Q: A loop proline, flanked by a glutamate and an asparagine, marks this site on a phosphopantetheine-binding protein from Nocardia.

The target reads: MTSSIEEQIGRIIAGLAPKADISIEPNSRLVEDLGFNSLILLELAIALEAEFSLPDLDPSAAAQIVTVADVIELTVGRLPAAESEPV

The starting nanobody reads: EVQLVESGGGLVQAGGSLRLSCAASGFTVSTNSMYWYRQAPGKEREWVAAILKNGQTLYADSVKGRFTISRDNSKNTVYLQMNSLKPEDTAVYYCNVNIPVEIGRSDSYWGQGTQVTVSS

How do they meet?

A: All structures and outcomes here come from a prediction model rather than measurement, so real binding may differ. That proline, target P26, lies against binder Y35, W47, A50 and L58. Its neighbours E25 and N27 form hydrogen bonds with the nanobody, while CDR2 faces the target's acidic E6, D70 and E73.

Q: What happens when the binder takes S to N at position 33, N to S at 54, G to N at 104 and S to N at 108?

A: This variant outperforms the start in silico and becomes the incumbent. Binder N33, S54 and N108 add hydrogen bonds to target D70, E73 and N27 respectively, and N104 bonds to the backbone of target I65. More of CDR3 engages, though some contacts elsewhere lapse. No single replacement can take the credit.

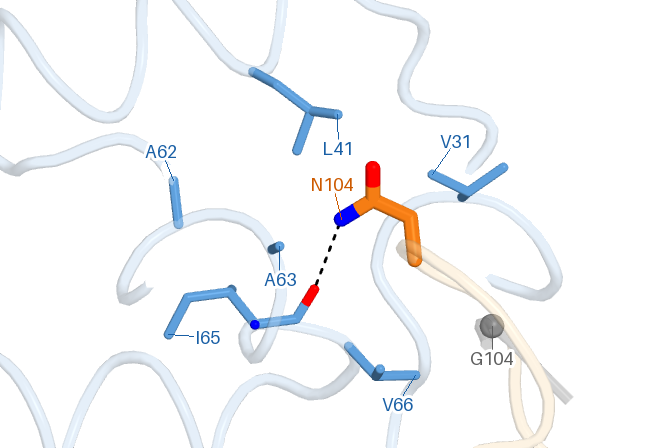
G to N at position 104, with the old residue gray, the new one orange and target residues, including A62, A63 and I65, blue. Here and below, any dashes link polar atoms that lie close in one sampled model; only those that persist from model to model count as bonds in the text.

Q: And Y to V at position 35?

A: It is predicted to bind more weakly. In CDR1, Y35 rests on target P26 and N27, which valine only grazes. The shorter side chain probably cannot cover this loop as a broad ring does.

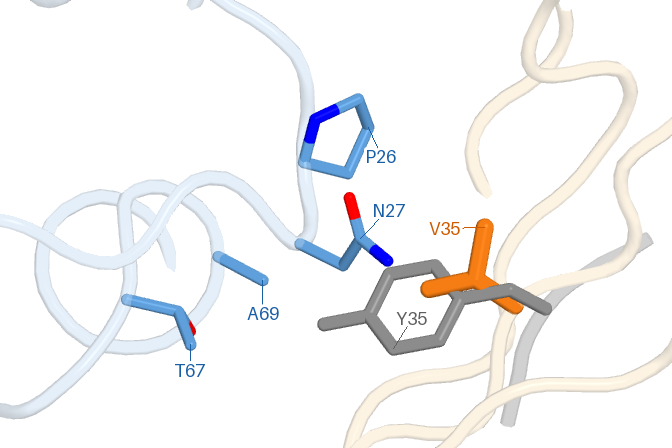
Y to V at position 35, beside target P26 and N27.

Q: What about Y to R at position 35, L to M at 52, I to R at 103 and N to H at 108?

A: By the model, this variant is far less likely to bind. The incumbent uses these positions to reach target P26, N27, A63, A69 and E73. The variant has no reliable placement, so contacts cannot single out a cause.

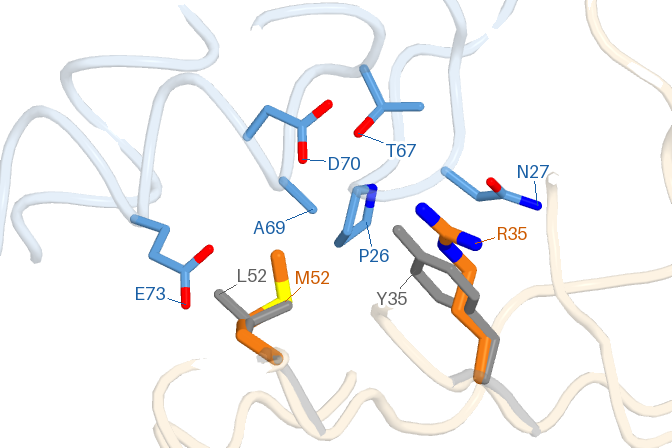
Y to R at position 35 and L to M at 52, overlaid on the incumbent's pose near target P26, N27 and E73.

Q: How does P to R at position 100 fare?

A: It is predicted to be harmless but no improvement, so proline stays. Binder P100, in CDR3, has no steady contact, whereas arginine leans on target Q64 and bonds to its backbone. Binder N104 loses its bond to target I65, perhaps cancelling the gain.

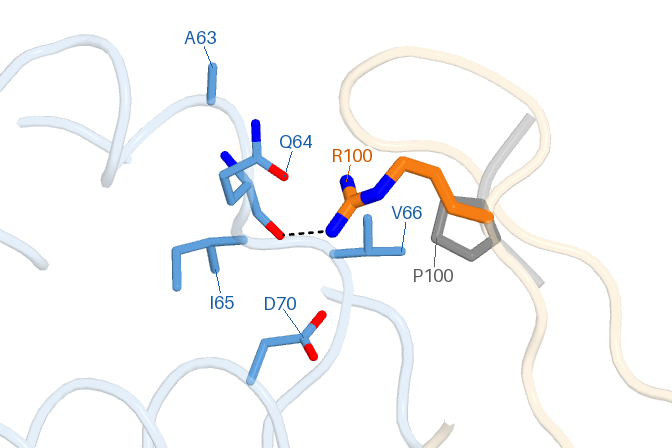
P to R at position 100, near target Q64 and I65.

Q: What comes of K to R at position 53, S to H at 54, R to Q at 105 and S to K at 106?

A: Together they are predicted to be very harmful. In the incumbent, K53 forms salt bridges with target D70 and E73, S54 bonds to that same E73, and the CDR3 pair meets target R29 and E32. With both patches altered, the model finds no dependable arrangement, and blame cannot be divided.

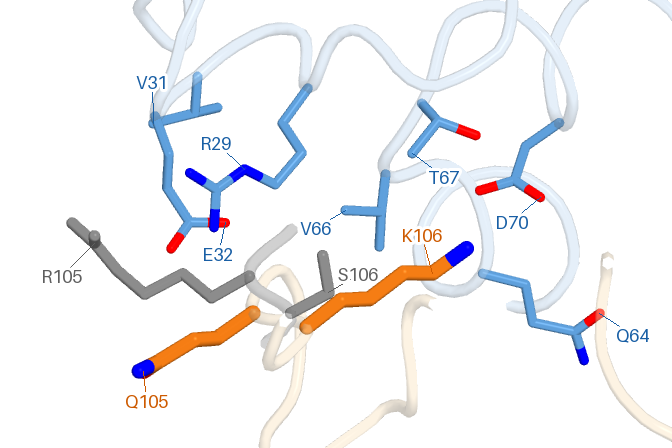
S to K at position 106 and R to Q at 105, overlaid on the incumbent's pose near target R29 and E32.

Q: And L to A at position 52?

A: Predicted binding is much weaker. This CDR2 leucine sits against target A69 and E73, and with alanine the complex becomes uncertain. Leucine's nonpolar bulk probably fills space against the helix that a methyl group leaves empty.

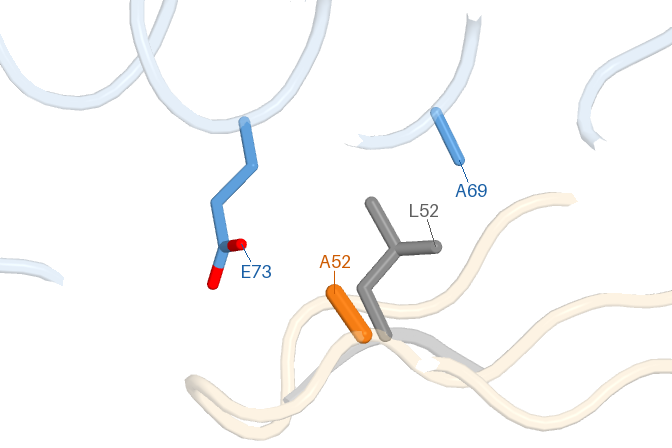
L to A at position 52, facing target A69 and E73.

Q: What of Y to R at position 35, L to F at 52, S to A at 54 and R to L at 105?

A: The variant underperforms badly in silico. It removes the ring over target P26 and the hydroxyl bonded to target E73, and changes the residues touching target A69 and E32. No trustworthy structure emerges to show which matters most.

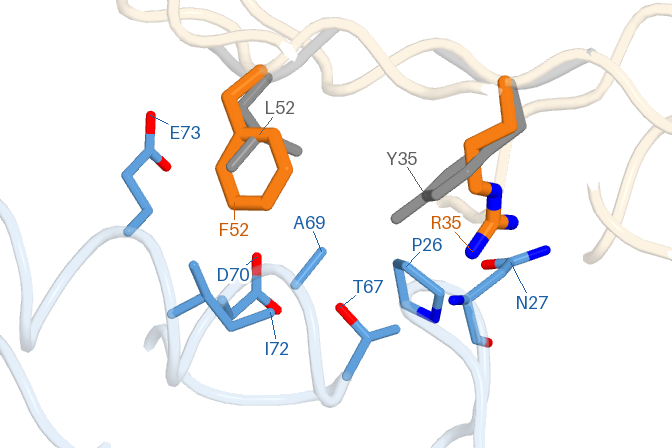
Y to R at position 35 and L to F at 52, overlaid on the incumbent's pose near target P26, A69 and E73.

Q: How about L to M at position 52, K to L at 53, N to K at 104 and R to L at 105?

A: Binding becomes far less likely, by the model. The charge paired with target D70 and E73 is gone, as is the amide bonded to target I65. Either loss could contribute, but the placement is too uncertain to tell.

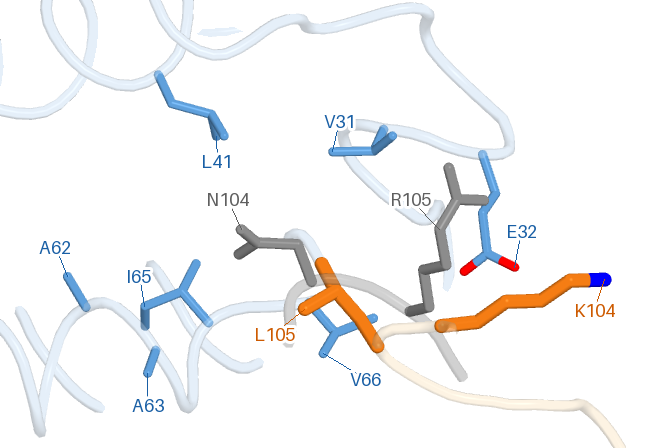
N to K at position 104 and R to L at 105, overlaid on the incumbent's pose near target E32 and I65.

Q: What does S to G at position 106 do?

A: It is predicted to be helpful and joins the incumbent. Glycine keeps serine's backbone hydrogen bonds to target R29 and E32, while binder N98, P100 and N104 settle against target T67, V66 and L41 respectively. Shedding the side chain may give CDR3 the room or flexibility to fit closer.

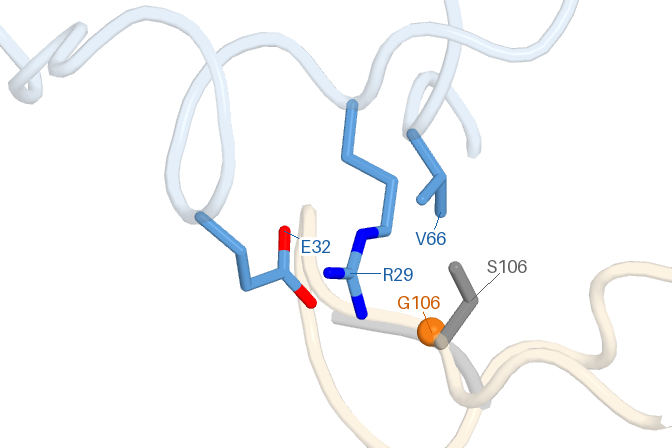
S to G at position 106, near target R29, E32 and V66.

Q: And Q to R at position 56?

A: This variant is predicted to bind more tightly and takes over as incumbent. In CDR2, glutamine's hydrogen bond to target E6 becomes a salt bridge, and the long arginine also lies against target V76. That apparently outweighs lost contacts with target E73, including its salt bridge to binder K53.

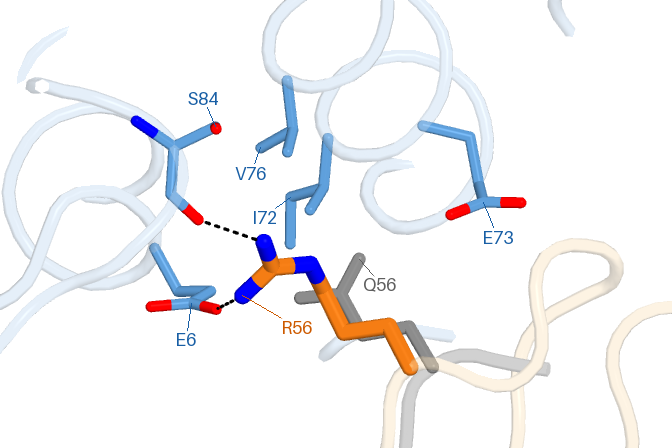
Q to R at position 56, near target E6 and V76.

Q: What about L to R at position 52?

A: The model makes it far less likely to bind. The incumbent's leucine now nestles against target I72 and E73, and the variant cannot be placed reliably. Despite the nearby acid, this spot seems to need a nonpolar fit more than a positive charge.

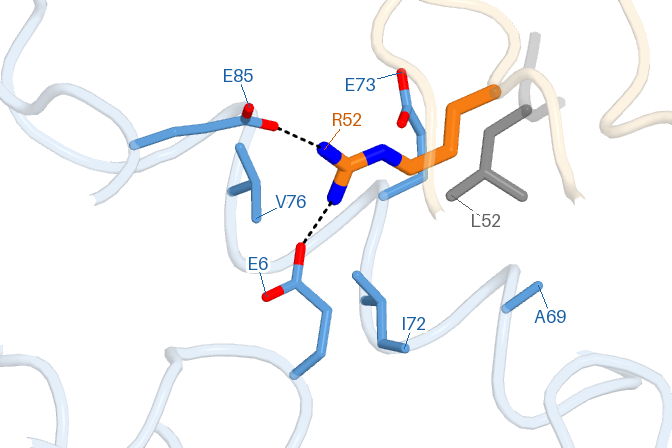
L to R at position 52, near target I72 and E73.

Q: How does N to L at position 104 fare?

A: It underperforms in silico. By now binder N104 touches target L41 and hydrogen-bonds with the backbone of target A62, A63 and I65. Leucine contacts target V31 and L41 but makes none of those bonds, suggesting that extra nonpolar contact is a poor substitute.

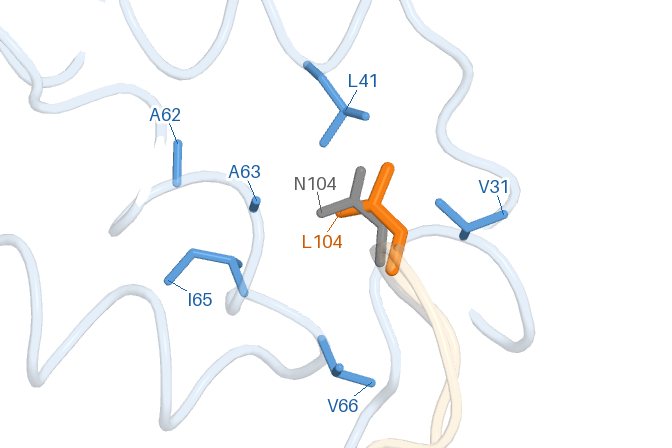
N to L at position 104, among target V31, L41, A62 and I65.

Q: And Y to R at position 35, R to K at 56, N to G at 96 and N to L at 104?

A: Much weaker binding is predicted. The incumbent's residues here engage target E6, P26, N27 and the backbone around I65, while the variant yields no credible complex. Leucine at 104 is already unfavorable alone, but the other replacements' shares are unknown.

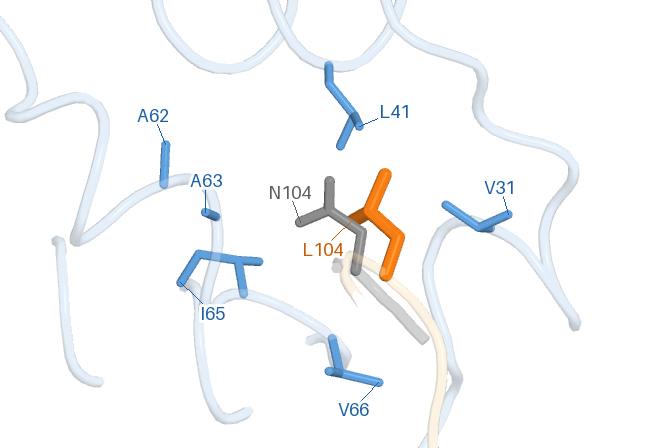
N to L at position 104, overlaid on the incumbent's pose near target L41, A62 and I65.

Q: What follows from I to V at position 103, G to I at 106, D to T at 107 and N to S at 108?

A: This CDR3 set is predicted to be very harmful. Binder V103 loses touch with target A63, and I106 trades the backbone bonds to target R29 and E32 for contact with target V66. Position 108 switches its bond from target N27 to R29, while 107 remains unengaged. Bulk at 106 may displace the loop, though this variant does not isolate it.

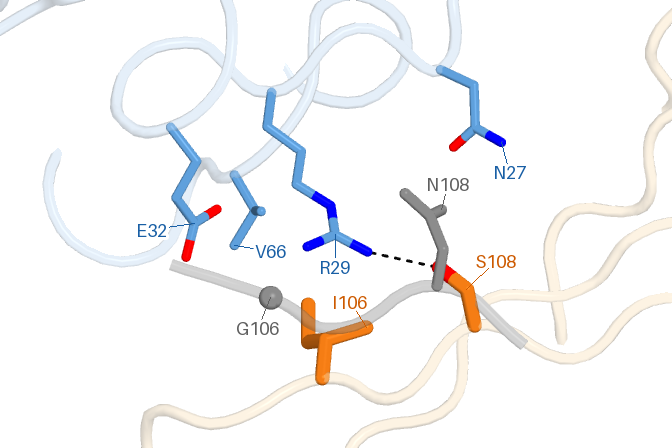
G to I at position 106 and N to S at 108, near target N27, R29, E32 and V66.

Q: What about Y to M at position 35?

A: It is less likely to bind, by the model. Methionine still covers target P26 and N27 but lacks the contact tyrosine now makes with target A69. As with valine, the flat ring seems hard to replace.

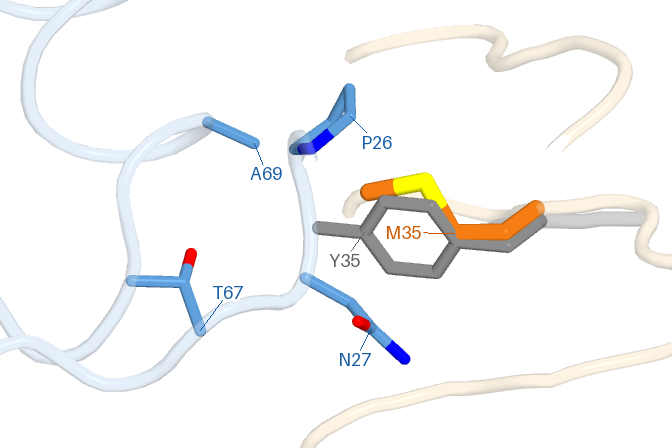
Y to M at position 35, beside target P26, N27 and A69.

Q: And G to A at position 106?

A: In silico, it underperforms by a wide margin. Alanine retains the backbone bonds to target R29 and E32 and touches target V66, but binder P100 leaves that valine, and binder K53 and N108 lose hydrogen bonds. Even a methyl group may disturb the fit, although the contacts hardly explain so large a drop.

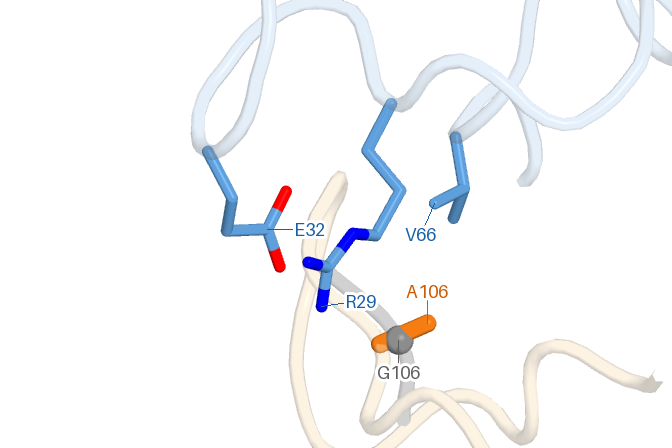
G to A at position 106, near target R29, E32 and V66.

Q: What does N to D at position 98 do?

A: It is predicted to bind far more weakly. Aspartate keeps this CDR3 position's contact with target T67 and adds a salt bridge to target R29, so the contacts do not explain the result. Bringing a negative charge against a largely acidic site may be costly.

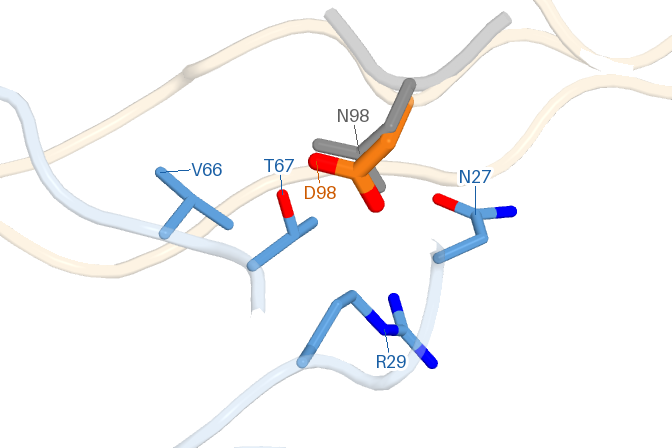
N to D at position 98, near target R29 and T67.

Q: Which design comes out best?

A: The incumbent carrying N33, S54, R56, N104, G106 and N108, which the model finds far more likely to bind than the start.

Its sequence is: EVQLVESGGGLVQAGGSLRLSCAASGFTVSTNNMYWYRQAPGKEREWVAAILKSGRTLYADSVKGRFTISRDNSKNTVYLQMNSLKPEDTAVYYCNVNIPVEINRGDNYWGQGTQVTVSS

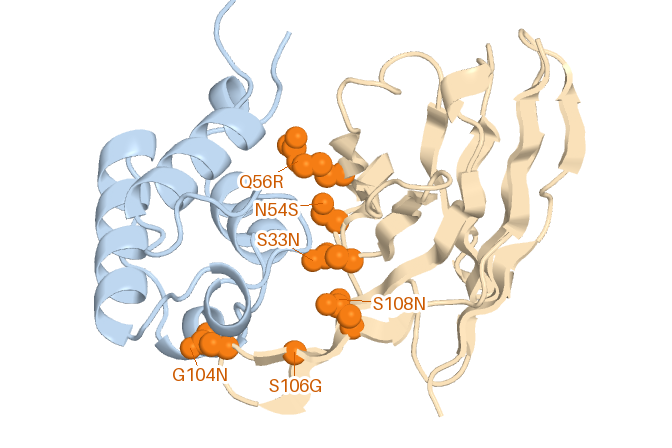
The whole final complex, target pale blue and binder pale orange, with side chains that differ from the start as orange spheres.

Q: So what does this target want from a binder?

A: The predictions favor aromatic cover for the target's E25, P26 and N27 loop, supplied by binder Y35, Y37 and W47, with N96 and N108 adding hydrogen bonds. In CDR2 they favor leucine at 52 against the helix and arginine at 56 opposite target E6. Binder N33, K53 and S54 bond to target D70 or E73, though none is varied alone. In CDR3 they favor asparagine at 104, reaching the target's backbone, and glycine at 106.

They disfavor losing the ring at 35, shrinking or charging 52, an acid at 98, leucine at 104 and a side chain at 106. A new contact, even a salt bridge, does not by itself mean tighter predicted binding.